The binder covers an exposed strand edge and the neighboring loops of a pentapeptide repeat-containing protein from Leucobacter sp. OH1287, a surface that mixes aromatic and charged side chains.

Target sequence: MSMEKLTRSQVKYMVARARSEKRLVLFQDVDLSGVNLENLDLRKVTFRRVKLYDTVFNRSDLRNATFMDCDLTRANFSFVDARNIHIRWCVFDPERWRVSDTCRLGSCER

Starting minibinder, 92 residues: QSPKVKFDFTLTEEQANEGMTLEEAYIAALANLVLELLGKKKIKVTGKKAFKAAKKAVKKELKKEGKNAKKLLKKEGYSDEEIDELFKILMQ

All structures and binding effects here are computed by a prediction model, and none is measured in a laboratory. Each variant is made from and compared with the baseline, the best design so far.

## Variant 1

Q: In the binder's loops, Pro3 grazes target Val91 and Thr21 has no lasting contact. What does P3A+T21S do?

A: Computed binding holds about level, so the baseline stays. Neither new residue engages the target, and binder Thr10 loses its packing against target His86.

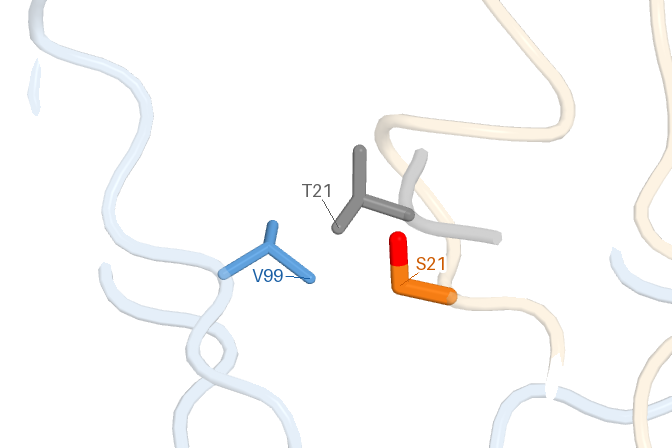
T21S near target Val99, with the old side chain gray, the new one orange and target residues blue. These views use one predicted model apiece and draw its polar contacts as dashes; the text follows the consensus of the predictions, so the two can differ.

## Variant 2

Q: Binder strand residue Lys6 rests on target Trp89, while Glu23, in helix 2, has no steady partner. How does K6M+E23D fare?

A: It is less likely to bind, by the model. The binder cannot be placed reliably, so contacts offer no explanation.

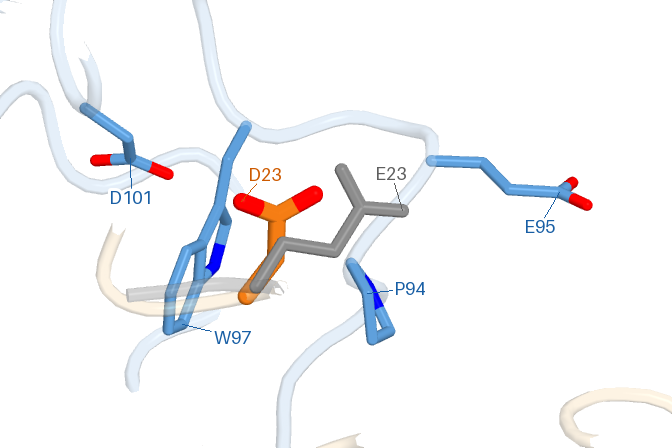
E23D with target Pro94, Glu95, Trp97 and Asp101.

## Variant 3

Q: Binder Phe9 pairs its backbone with target Ile87 and lies against Ile87, Phe92 and Trp97. Tyr26, in binder helix 2, also meets Phe92. What follows from F9V+Y26V?

A: Predicted binding changes little, and the baseline stands. Val9 keeps only the backbone bond, Val26 skims the target, and two hydrogen bonds along the strand vanish. The contacts do not explain this tolerance.

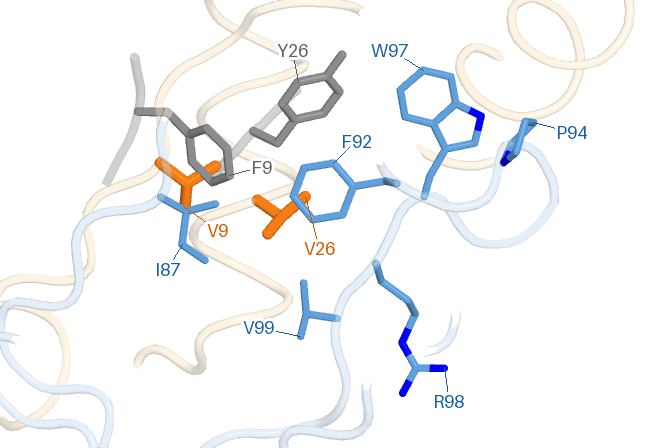
F9V+Y26V with target Ile87, Phe92 and Trp97.

## Variant 4

Q: Binder Thr10 hydrogen-bonds to the backbone of target Ile85 and leans on His86. What does T10E change?

A: Computed binding is about the same, and the substitution is not kept. Glu10 hydrogen-bonds to His86 instead, while binder Phe7 loses its backbone bond to target Trp89. Gains and losses may cancel.

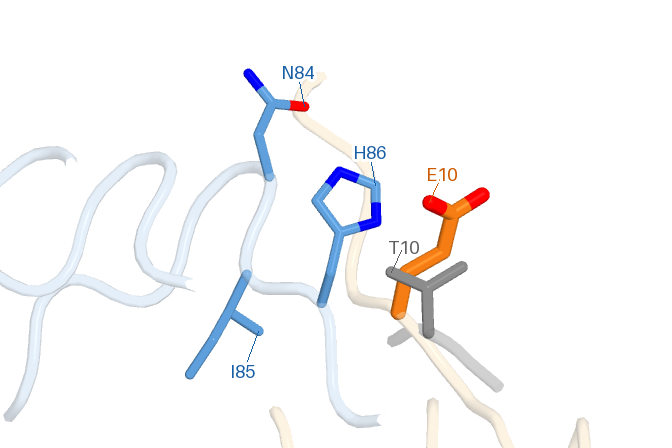
T10E with target Asn84, Ile85 and His86.

## Variant 5

Q: Binder Lys4 forms a salt bridge with target Asp69 and touches Val91. Binder Lys6 meets target Trp89, and Glu13, in helix 1, contacts target Arg83 and Asn84. What about K4A+K6E+E13Q?

A: The set is predicted to diminish binding, and no trustworthy pose emerges. Losing positive charge near Asp69 may contribute, but no substitution is tested alone.

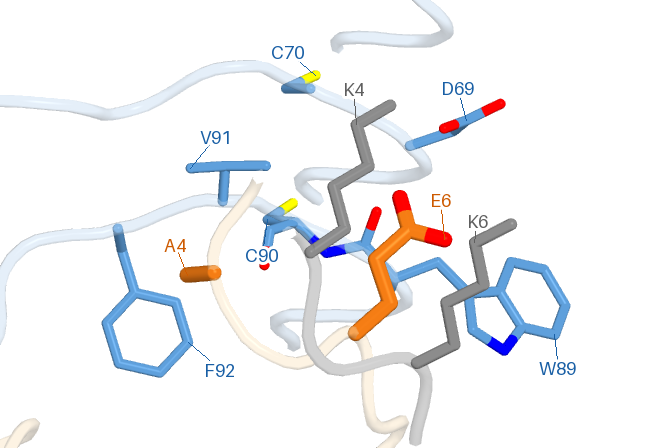
K4A+K6E laid onto the earlier pose, with target Asp69, Trp89 and Val91.

## Variant 6

Q: Along the binder's strand, Phe7 pairs with target Trp89, Asp8 forms a salt bridge with target Arg88, and Thr10 contacts target Ile85 and His86. How does F7L+D8S+T10E compare?

A: Computed binding goes up sharply, making this the baseline. The pose shifts: Leu7 makes backbone bonds with target Trp89 and Cys90 and touches Phe92, Ser8 hydrogen-bonds to Trp89's backbone, and Glu10 bonds to His86. Binder Val5 now pairs with Phe92 too. Longer strand pairing probably helps, though the credit cannot be divided here.

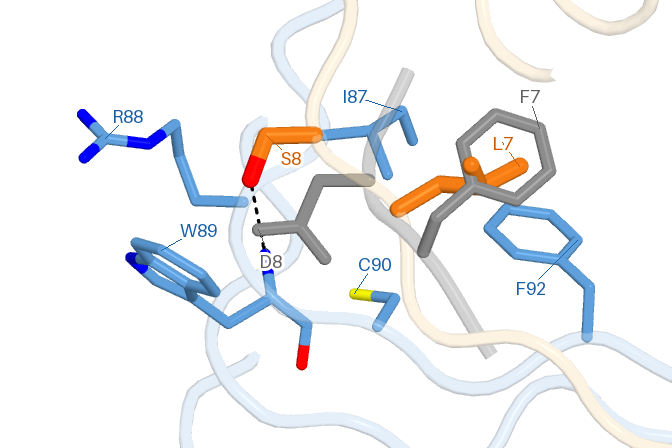
F7L+D8S, the old binder laid onto the new pose, with target Arg88, Trp89, Cys90 and Phe92.

## Variant 7

Q: Binder Ser2 hydrogen-bonds to target Asp93, Lys4 touches target Thr73 and Val91, and Phe9 covers target Ile87 and Phe92. What does S2A+K4Q+F9Q bring?

A: By the model, it is far less likely to bind, with no dependable pose. Polar glutamine may suit that hydrophobic patch poorly, although the loop substitutions could also matter.

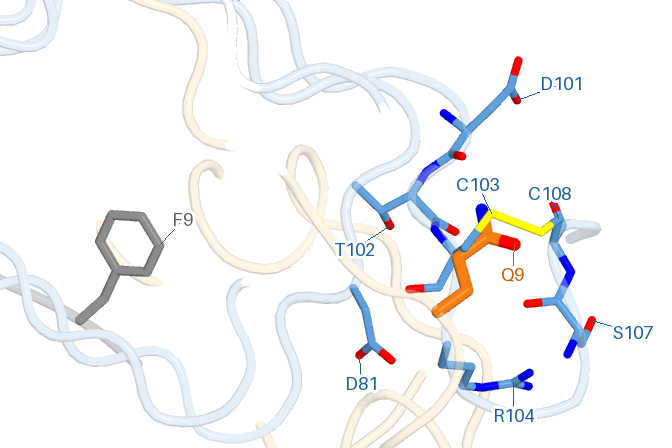
F9Q laid onto the earlier pose, with target Asp81, Thr102 and Arg104.

## Variant 8

Q: Binder Leu11 touches target Ala82 and pairs with Asn84 and Ile85, while binder Tyr26 lies against target Phe92 and Trp97. What happens with L11Y+Y26F?

A: The pair is predicted to boost binding and is carried forward. Tyr11 additionally reaches target Arg83, and Phe26 adds target Pro94. Broader packing at either position could be responsible.

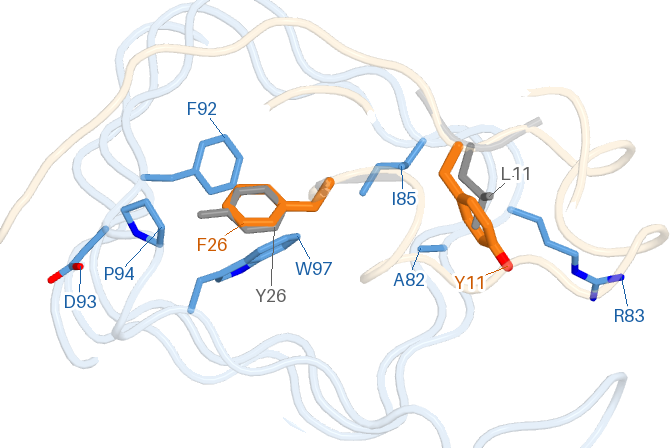
L11Y+Y26F with target Ala82, Arg83, Phe92, Pro94 and Trp97.

## Variant 9

Q: Binder Ser8 touches target Arg88 and bonds to Trp89's backbone. What does the reversal S8D do?

A: Computed binding goes down, so serine stays. Asp8 regains the salt bridge with Arg88 but gives up the bond to Trp89, suggesting that this hydrogen bond is worth more here than the charge pair.

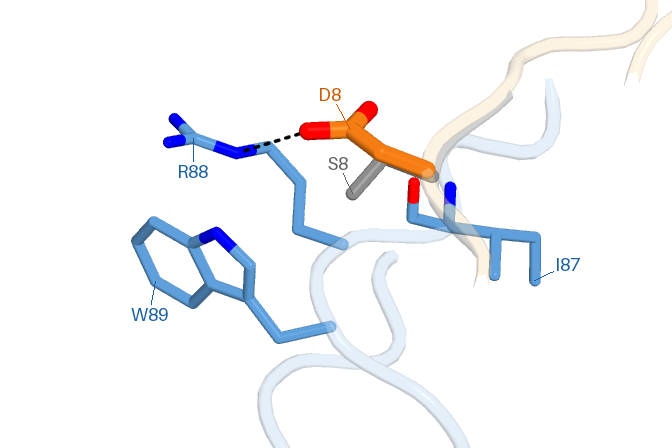
S8D with target Ile87, Arg88 and Trp89.

## Variant 10

Q: Binder Pro3 brushes target Phe92 through Glu95, and Phe26 covers target Phe92, Pro94 and Trp97. Ile89, in binder helix 4, also meets Pro94. How does P3D+F26L+I89S fare?

A: It is less likely to bind, by the model. Asp3 and Ser89 make no lasting contact, and Leu26 touches target Trp97 and Arg98. Uncovering Pro94 may outweigh new salt bridges elsewhere.

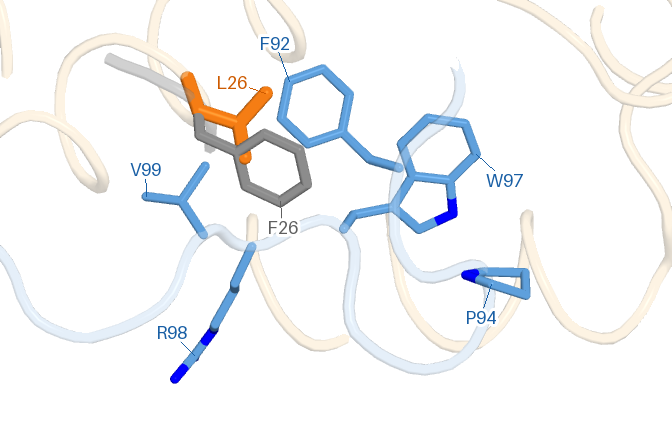
F26L with target Phe92, Pro94, Trp97 and Arg98.

## Variant 11

Q: Glu85, in binder helix 4, sits against target Glu95. What is the effect of E85S?

A: Computed binding goes up, and Ser85 joins the baseline. It hydrogen-bonds to Glu95, while binder Lys88 and Lys6 gain salt bridges to target Glu95 and Asp69, respectively. Replacing a repelling charge with a hydrogen-bond donor is the likely reason.

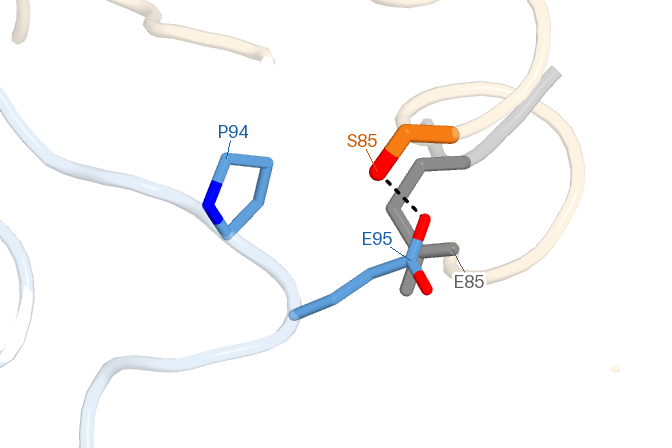
E85S with target Pro94 and Glu95.

## Variant 12

Q: Binder Glu13 forms a salt bridge with target Arg83, Phe26 covers the patch around target Pro94, and Ser85 bonds to target Glu95. What about E13L+F26L+S85Y?

A: These are predicted to diminish binding greatly. That salt bridge and hydrogen bond disappear, Leu26 retains only target Trp97, and binder Ile89 leaves Pro94. The losses plausibly add up.

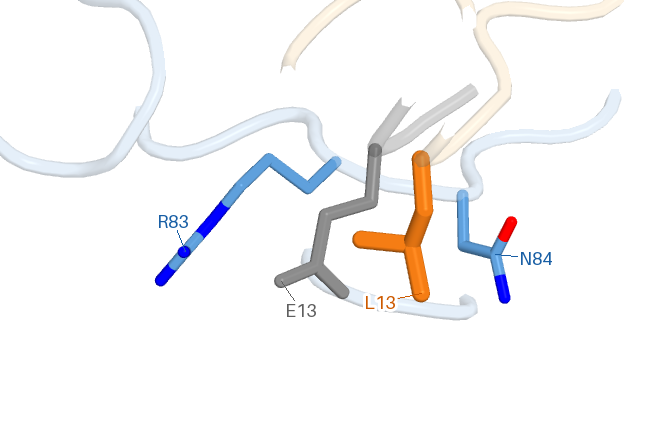
E13L with target Arg83 and Asn84.

## Variant 13

Q: Binder Ser8 and Ser85 bond to target Trp89 and Glu95, respectively, and Phe9 rests on target Ile87, Phe92 and Trp97. What follows from S8G+F9V+S85G?

A: Computed binding goes down steeply. The glycines hardly reach the target, and Val9 contacts only Ile87. Both serine hydrogen bonds are gone, and flexible glycine may also loosen the strand and helix.

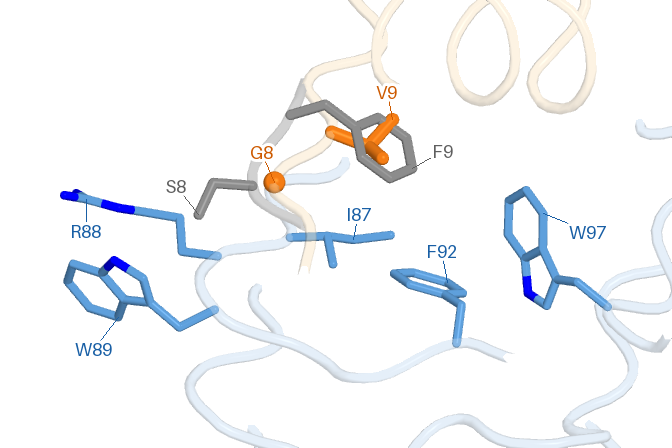
S8G+F9V with target Ile87, Arg88, Trp89, Phe92 and Trp97.

## Variant 14

Q: Binder Leu7 touches target Phe92, and Ala16 meets target Arg83 and Arg104. Leu22, in helix 2, nestles among target Phe77, Ala82, Trp97, Val99 and Thr102. How does L7F+A16I+L22G compare?

A: The model finds it far less likely to bind and gives no reliable placement. Removing Leu22's side chain may empty a hydrophobic hollow, though the two larger residues could also interfere.

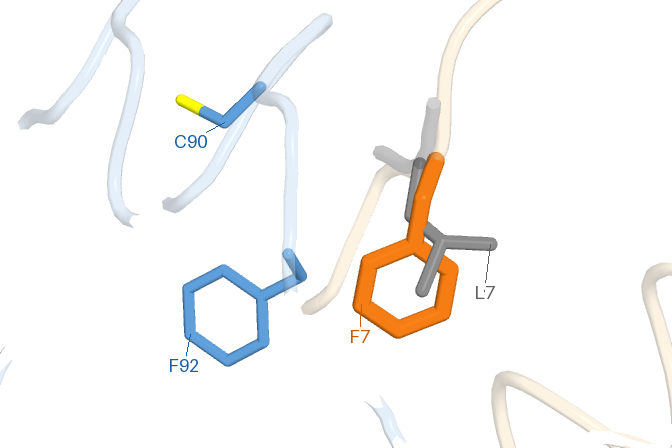
L7F with target Cys90 and Phe92.

## Variant 15

Q: Binder Tyr11 lies on target Ala82 and Arg83, Asn17 grazes target Arg104, and Phe26 spans target Phe92, Pro94 and Trp97. What does Y11W+N17S+F26S do?

A: It is predicted to diminish binding. Trp11 preserves tyrosine's contacts, Ser17 has no steady partner, and Ser26 reaches only Trp97. Thinner packing may be the cause, along with binder Lys88 losing its salt bridge.

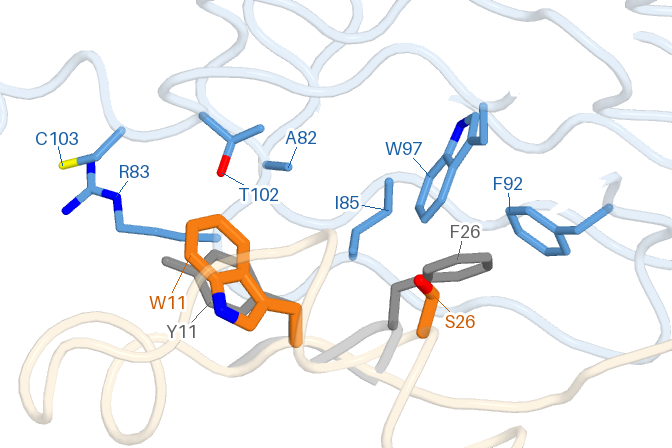
Y11W+F26S with target Ala82, Arg83, Phe92 and Trp97.

## Variant 16

Q: Asn17, in binder helix 1, skims target Arg104, while binder Glu81 and Leu86, in helix 4, have no lasting target contact. What happens with N17K+E81K+L86I?

A: Computed binding goes up, and all three are kept. Lys17 settles against target Leu105, Lys81 and Ile86 remain off the interface, and binder Lys6 loses its salt bridge. The new packing may help, but its effect is not isolated.

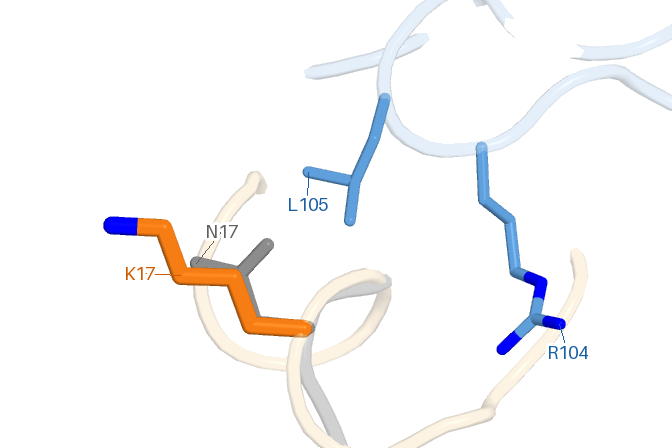
N17K with target Arg104 and Leu105.

## What the target wants

Variant 16 is the best overall and, by the model, far more likely to bind than the start. It carries F7L+D8S+T10E+L11Y+N17K+Y26F+E81K+E85S+L86I.

Final sequence: QSPKVKLSFEYTEEQAKEGMTLEEAFIAALANLVLELLGKKKIKVTGKKAFKAAKKAVKKELKKEGKNAKKLLKKEGYSDKEIDSIFKILMQ

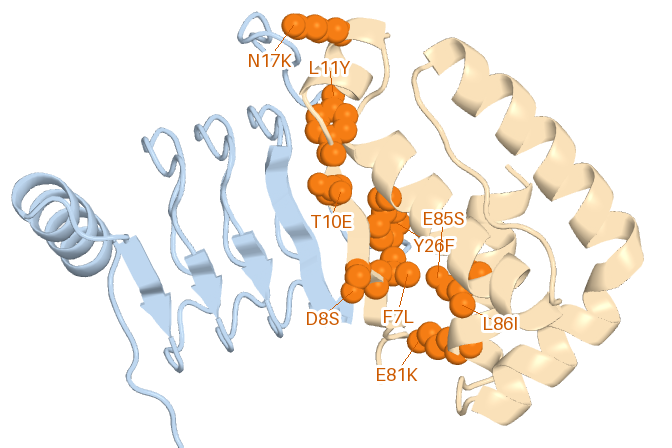
The final complex, target pale blue and binder pale orange, with side chains that differ from the start as orange spheres.

The predictions favor a binder strand, Val5 through Tyr11, paired along the target's edge from Asn84 to Phe92. The clearest side-chain evidence supports small hydrogen-bond donors: serine over aspartate at binder position 8, facing target Trp89's backbone, and serine over glutamate at 85, facing target Glu95.

Grouped substitutions more tentatively support hydrophobic binder residues Leu7, Phe9, Leu22, Phe26 and Ile89 over the patch around target Phe92, Pro94 and Trp97, with binder Tyr11 and Glu13 beside target Arg83. The predictions disfavor sets that put glycine at binder positions 8, 22 or 85, replace Lys4 or Lys6, or shrink Phe26, although valines at both 9 and 26 are tolerated in the starting design.